Reshaping a nanobody against a DUF5678 protein

The starting design is a nanobody that sits against a short helix and the neighboring loops of a DUF5678 domain-containing protein from Planctomycetota. Every structure and outcome here is a computational prediction, and none comes from an assay.

Target sequence: MDPQAYRENRAKFPLRELAKYQGQWVAFSLDGARIIASSEDLGTLDKLIVERGENPEQVALERIDLDDVCLGGAELR

Starting nanobody: QVQLQESGGGLVQAGGSLRLSCAVSGIIFSDYSFYWYRQAPGKQRELVAIISSNGKTRYADSAKGRFTISRDNTKNTVYLQMDNLKPEDTAVYYCNAWNPQGDYWGQGTQVTVSS

Predicted starting complex, target first:
């Protein structure tokens, strides 16, 4: 996998989209461009990856934690 | 019928070791991935370790470096070697067999780690 391509594609996900996964494990494609599956439980995530026809050894796993990022919601009503 | 029977739990002092076993019958053992989960009183059940049908392993952060999952296809048995046990490892441990066609659980074995 190409770590720079992963970082660039992964960075394109808007915070609004990632907020849906707060507190969950997310499996990204190795190029960082797609979300394959997500779950609060890593065991369930492993099973979901297989059920969706993907290989659990061919994904990048991240736990989503947005508490330390600047959210645009501070300007919203 | 399909049976997953855990054993090897018990009371152990902190810093000690236990080896859990999950004896499996009623399925084609080599077709399944196996999972150890644990659940402490008042907490959600959490994954501990995974061993795939091809022998690849993955561990929860709490288990890395201390626990080892393995399988013996000739004995139809899955193991969890637990070393350097801590009081926070106290829980009921469950064996789970899974593939897209089947999802089976054992009844659990109690592990209690005293300080």
């Amino acid at each position: 996998m190409d770590p720079q391509a992963y970082r660039e594609n992964r960075a394109k996900f808007p915070l609004r989209e990632l907020a849906k996964y707060q507190g969950q494990w997310v499996a990204f494609s190795l190029d960082g461009a797609r979300i394959i599956a997500s779950s609060e439980d890593l065991g369930t995530l492993d099973k979901l990856i297989v059920e969706r026809g993907e290989n659990p050894e061919q994904v990048a796993l991240e736990r989503i934690d947005l508490d330390d990022v600047c959210l645009g919601g501070a300007e919203l009503r | 019928q399909v049976q997953l029977q855990e054993s090897g739990g018990g009371l152990v002092q902190a810093g000690g070791s236990l080896r859990l076993s999950c004896a499996v019958s009623g399925i084609i053992f080599s077709d399944y991935s196996f999972y150890w989960y644990r659940q402490a009183p008042g907490k959600q059940r959490e994954l501990v370790a995974i061993i795939s049908s091809n022998g690849k392993t993955r561990y929860a952060d709490s288990a890395k470096g201390r626990f080892t999952i393995s399988r013996d296809n000739t004995k139809n048995t899955v193991y969890l070697q637990m070393d350097n046990l801590k009081p926070e490892d106290t829980a009921v441990y469950y064996c789970n067999a899974w593939n897209p066609q089947g999802d089976y659980w054992g009844q659990g074995t109690q592990v209690t780690v005293s300080s």

Residues are numbered sequentially along each chain, not by an antibody scheme. The nanobody's Y35 (CDR1), I50 (CDR2), N96 and W98 (both CDR3) face the target helix, spanning target G43 to E51. Its framework residues Y37 and L47 meet target D41, L42 and G43, while K56 and R58 in CDR2 reach the loop carrying target P56 and E57. Each candidate adds mutations to the parent sequence, the best design so far, and is compared with it.

1. Problem: What do I50->P, R58->L and W98->Y do together? I50 rests on target D46, and W98 on target K47, V50 and E51. R58 touches target L42, forms a salt bridge with D46 and hydrogen-bonds to the P56 backbone. Solution: Predicted binding is far weaker, and no reliable pose emerges. Leucine cannot replace arginine's polar bonds and proline may distort the strand, but the three effects cannot be separated.

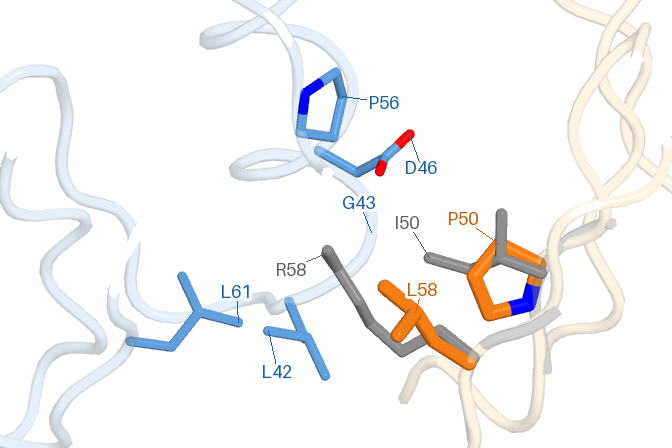
R58->L and I50->P laid onto the parent's pose near target L42, D46 and P56, with old side chains gray, new ones orange and target residues blue. The close-ups each come from a single predicted structure, whose polar contacts are dashed; the description keeps to bonds found in a majority of the models.

2. Problem: How does the nanobody respond to Y35->G, I50->L and R58->P? All three old residues contact target D46, with Y35 hydrogen-bonding to it and also lying against target G43 and K47. Solution: The modelled interface deteriorates sharply, leaving the placement uncertain. Losing both the tyrosine ring and the arginine's charge plausibly strips D46 of its partners.

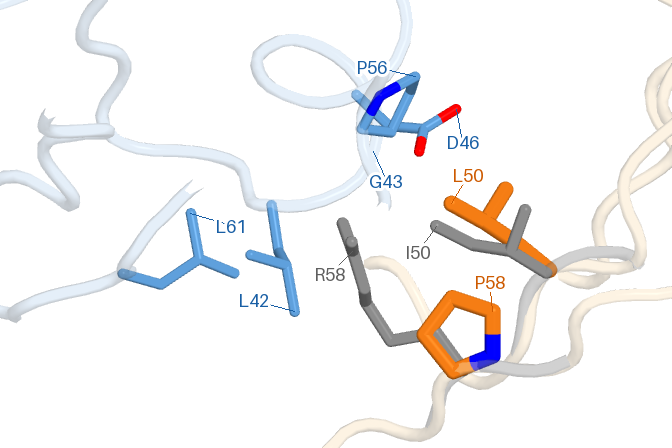
R58->P and I50->L overlaid on the parent's pose beside target L42, D46 and P56.

3. Problem: What about S33->N, at a CDR1 position with no consistent target contact? Solution: This candidate is predicted to bind better and becomes the parent sequence. N33 just grazes target D46 and V50. The longer side chain may fill a little space at the edge, though such light contact does not fully explain the gain.

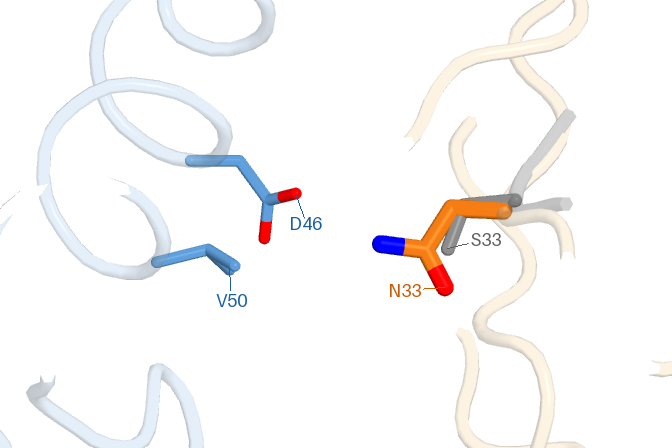
S33->N with target D46 and V50.

4. Problem: What follows from R58->Y alone? In the current parent, R58 pairs with target D46, bonds to the backbone of target P56 and leans on target L61. Solution: The mutation is predicted to destabilize the complex severely, and the model finds no dependable arrangement. Tyrosine offers bulk, but probably cannot stand in for a flexible, positive side chain that bridges helix and loop.

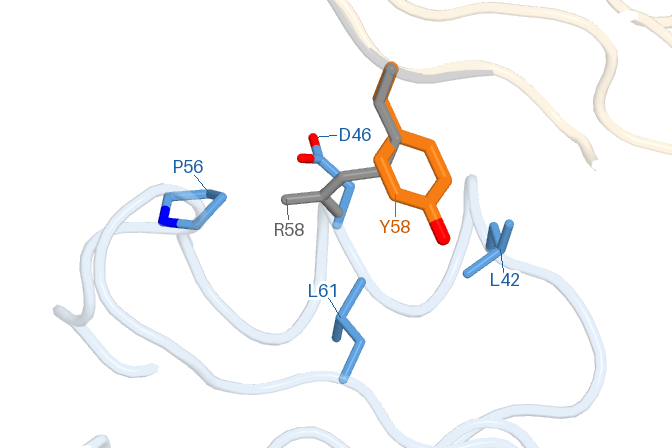
R58->Y superimposed on the parent's pose near target L42, D46, P56 and L61.

5. Problem: Where do Y35->T, I50->T and N96->E lead? Y35 and I50 sit against target D46, and N96 hydrogen-bonds to target K47. Solution: This is expected to be a much weaker binder, with no settled pose. Glutamate could in principle pair with K47, but it brings negative charge to an acidic neighborhood while the threonines shrink the contact surface. Any of these changes could be responsible.

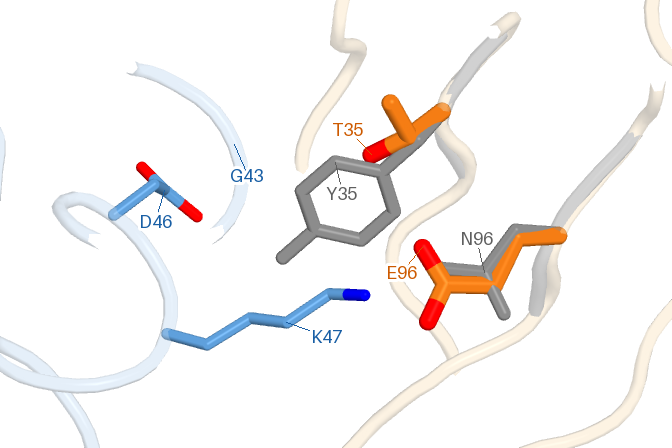
Y35->T and N96->E placed on the parent's pose with target G43, D46 and K47.

6. Problem: What is the effect of Y35->P, replacing the ring that covers target G43, D46 and K47? Solution: The candidate is predicted to bind far worse and cannot be placed reliably. Proline has neither tyrosine's reach nor its hydroxyl for D46, and it may also disturb the nanobody's backbone.

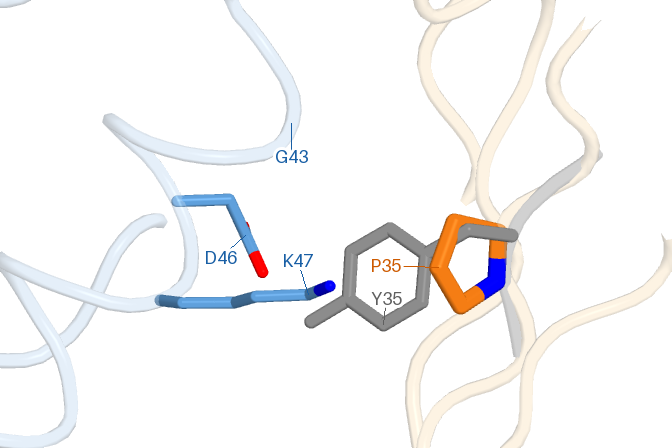
Y35->P set into the parent's pose opposite target G43, D46 and K47.

7. Problem: What happens with S52->R in CDR2, where the serine only brushes target E57? Solution: The modelled interface improves, and this candidate is the new parent sequence. R52 forms a salt bridge with target D46 and lies against target P56, while the nanobody's R58 gives up its own bridge to D46. The new arginine seems well placed to take over that pairing and add contact with the loop.

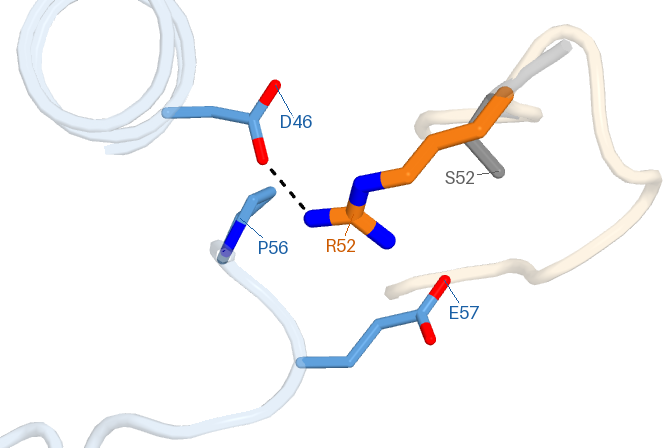
S52->R among target D46, P56 and E57.

8. Problem: How do N54->T, K56->N and N99->T fare? N54 hydrogen-bonds to target E57, K56 rests against the same residue, and N99 has no lasting contact. Solution: Predicted binding is much weaker. T54 and N56 both hydrogen-bond to E57, and T99 stays clear of the target. In CDR3, D103 gains a salt bridge to target K47, while P100 loses touch with target V50. That loop may have shifted, but the contacts hardly explain so large a drop.

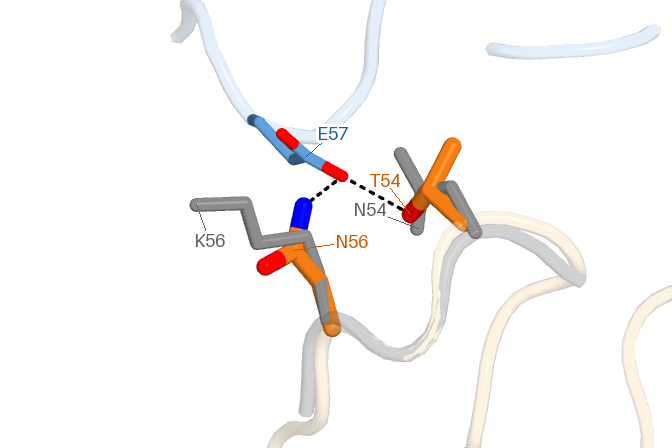
K56->N and N54->T beside target E57.

9. Problem: What comes of N54->F, R58->Q and D103->S? N54 bonds to target E57, R58 holds the target P56 backbone and touches L61, and D103 skims target K47. Solution: Together they are predicted to destabilize the complex greatly. F54 and S103 make no regular contact, Q58 only grazes target D46 and P56, and P100 leaves target V50. The nanobody's Y37 now touches target G43 and its K56 pairs with target E57, apparently too little to offset the lost hydrogen bonds.

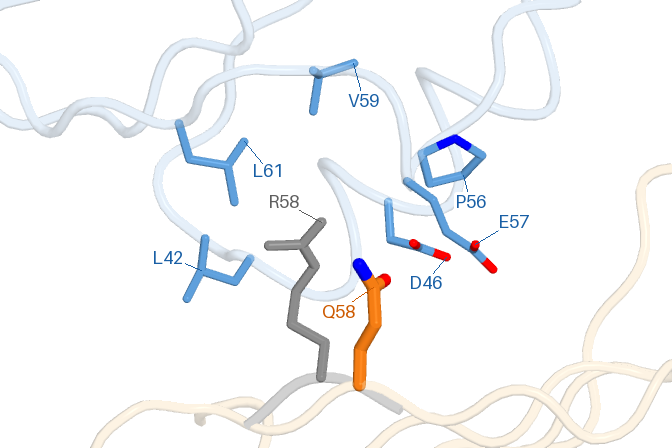
R58->Q near target L42, D46, P56, E57 and L61.

10. Problem: What does Y35->E do, given that the tyrosine hydrogen-bonds to target D46 and presses against both D46 and K47? Solution: The modelled interface deteriorates badly, with no trustworthy pose. Glutamate removes the aromatic surface and probably repels D46, whatever attraction K47 might offer.

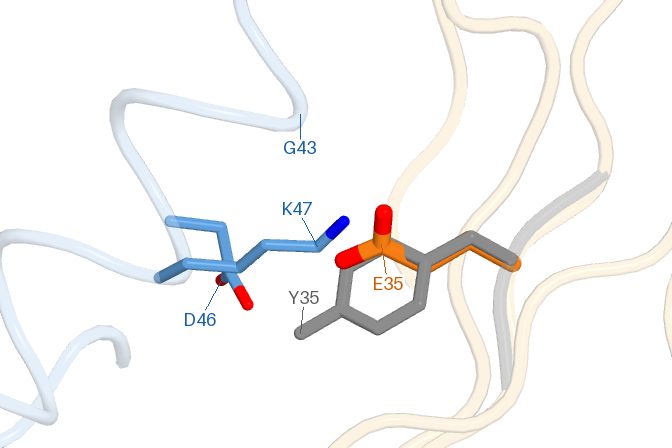
Y35->E overlaid on the parent's pose at target G43, D46 and K47.

11. Problem: What results from I50->R, R52->M and W98->I? I50 touches target D46, R52 pairs with D46 and rests on target P56, and W98 spans target K47, V50 and E51. Solution: The candidate is expected to be a far weaker binder, and its position is unresolved. An arginine at 50 may not fit where one at 52 does, but the loss of the tryptophan clouds that reading.

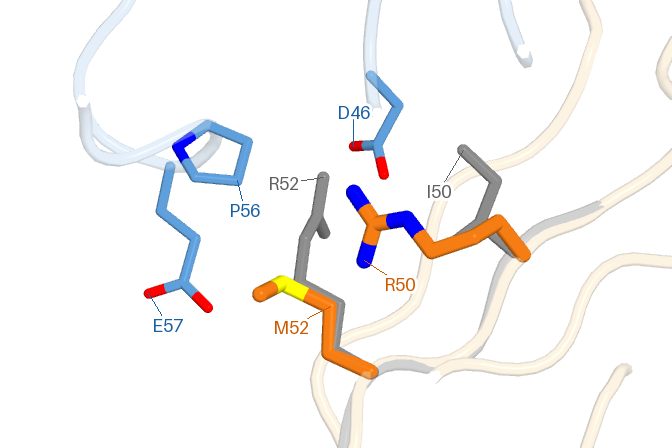
R52->M and I50->R laid onto the parent's pose near target D46, P56 and E57.

12. Problem: How does K56->N behave by itself, replacing the lysine that lies against target E57? Solution: Predicted binding is essentially unchanged, so the parent sequence stays. N56 keeps the contact and adds a hydrogen bond, and the nanobody's R52 gains a salt bridge to E57. These may balance the lost positive charge. This mutation alone therefore does not account for candidate 8.

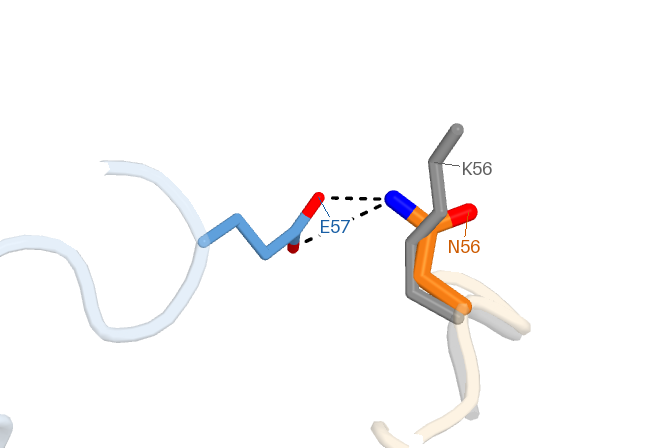
K56->N next to target E57.

13. Problem: What changes with N96->S, at the CDR3 residue that hydrogen-bonds to target K47? Solution: The candidate is predicted to bind worse. S96 makes only glancing contact with K47, and the nanobody's P100 comes away from target V50. Serine is probably too short to keep the bond, which may help position CDR3.

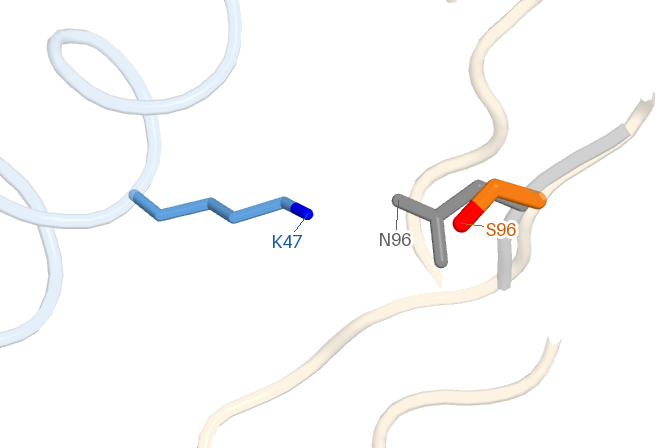
N96->S facing target K47.

14. Problem: What is the combined effect of I50->K, R58->I and W98->Q? I50 meets target D46, R58 engages target P56 and L61, and W98 covers target K47, V50 and E51. Solution: Predicted binding is far weaker, with no convincing pose. Isoleucine cannot make the arginine's hydrogen bond and glutamine lacks tryptophan's broad face, though no single mutation can be blamed.

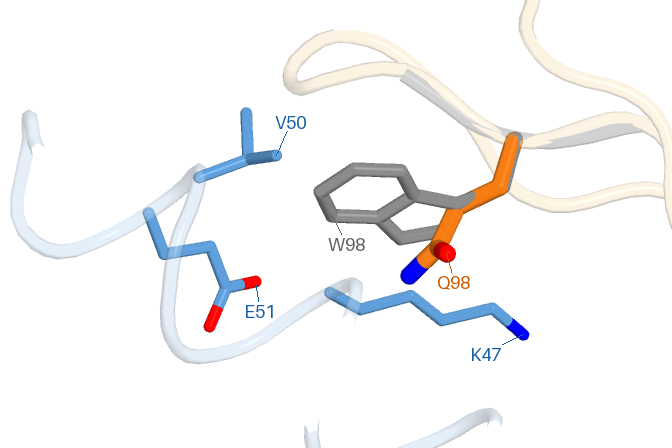
W98->Q superimposed on the parent's pose by target K47, V50 and E51.

15. Problem: What does I50->L do alone, where isoleucine sits against target D46? Solution: The candidate is predicted to bind about as well as the parent and is not carried forward. L50 keeps the contact, the nanobody's L47 gains a backbone hydrogen bond to target D41, and its K56 forms a salt bridge with target E57. A similarly sized hydrophobic residue seems to serve equally, so candidate 2 probably suffered from its other mutations.

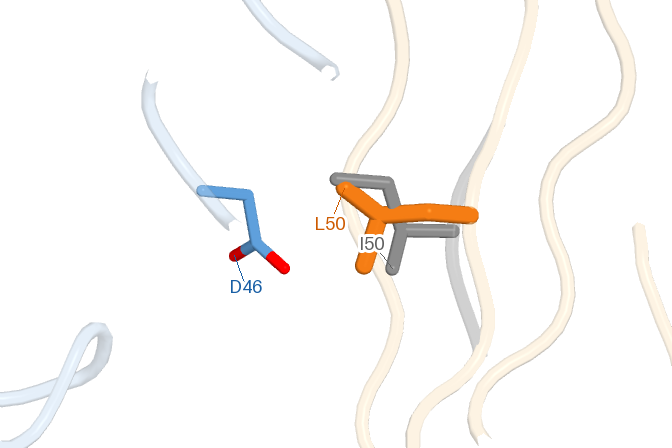
I50->L against target D46.

16. Problem: How do I28->T, K56->N and P100->L play out? I28 in CDR1 has no stable contact, K56 lies against target E57, and P100 touches target V50. Solution: The set is predicted to stabilize the complex, and all three enter the parent sequence. L100 reaches both target V50 and E51, N56 hydrogen-bonds to E57, and T28 stays off the target. The nanobody's L47 also gains a backbone hydrogen bond to target D41. Since K56->N was neutral alone, leucine's wider coverage of the helix is a plausible explanation, but it is not tested separately.

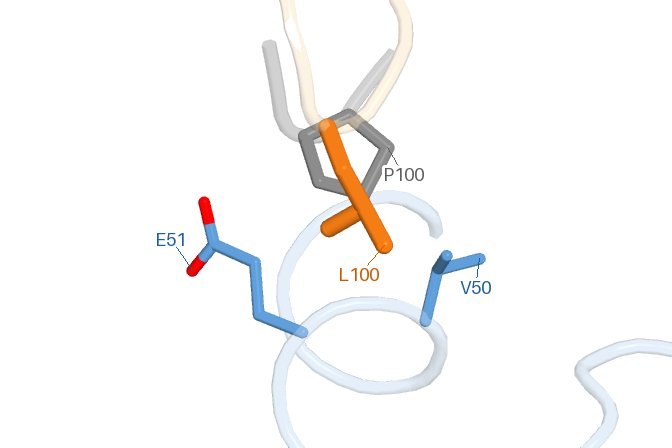
P100->L with target V50 and E51.

17. Problem: What about Y35->K, at the tyrosine that bonds to target D46 and lies across target G43, D46 and K47? Solution: This is expected to be a much weaker binder, and no firm pose is found. Lysine could attract D46, but it lacks the ring and may repel K47. With proline and glutamate also predicted to bind far worse here, the site appears to need tyrosine's shape and hydroxyl more than any charge.

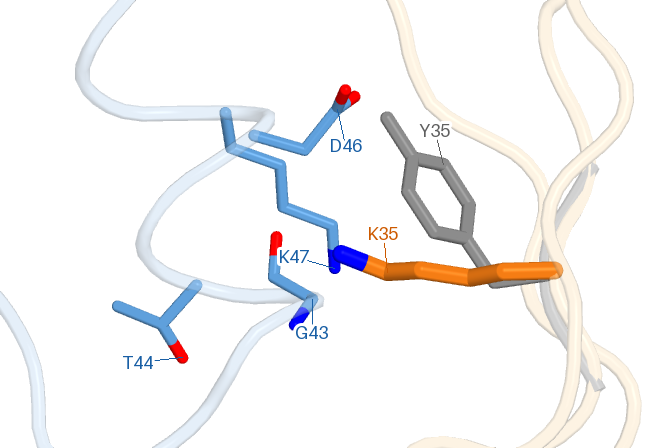
Y35->K placed on the parent's pose near target G43, T44, D46 and K47.

The best design overall is candidate 16, carrying I28->T, S33->N, S52->R, K56->N and P100->L. It is predicted to bind far better than the starting design, and its interface is modelled with confidence.

Final nanobody: QVQLQESGGGLVQAGGSLRLSCAVSGITFSDYNFYWYRQAPGKQRELVAIIRSNGNTRYADSAKGRFTISRDNTKNTVYLQMDNLKPEDTAVYYCNAWNLQGDYWGQGTQVTVSS

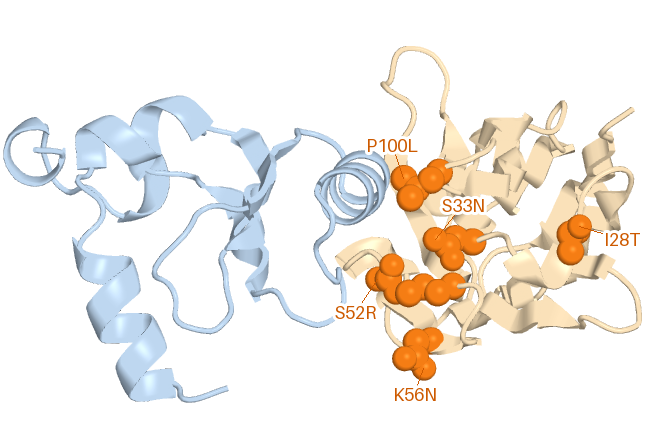
The final complex, with the target pale blue, the nanobody pale orange and the side chains that differ from the start as orange spheres.

The predictions favor a binder built around target D46, with tyrosine at nanobody position 35, isoleucine or leucine at 50, and an arginine at 52 that pairs with both target D46 and E57. Along the adjoining target loop, they favor keeping R58 for the P56 backbone and L61, with polar residues at nanobody positions 54 and 56 facing E57. On the helix, they favor N96 bonding to target K47, and broad hydrophobic cover of target V50 and E51 from W98 and L100, although neither of those positions is varied alone. Framework Y37 and L47 hold the end near target D41, and asparagine is preferred to serine at nanobody position 33.

What the predictions disfavor is replacing Y35 or R58, shortening N96, or changing several contact residues around target D46 at once. The modelled gains come from keeping that core and extending side chains around its edge.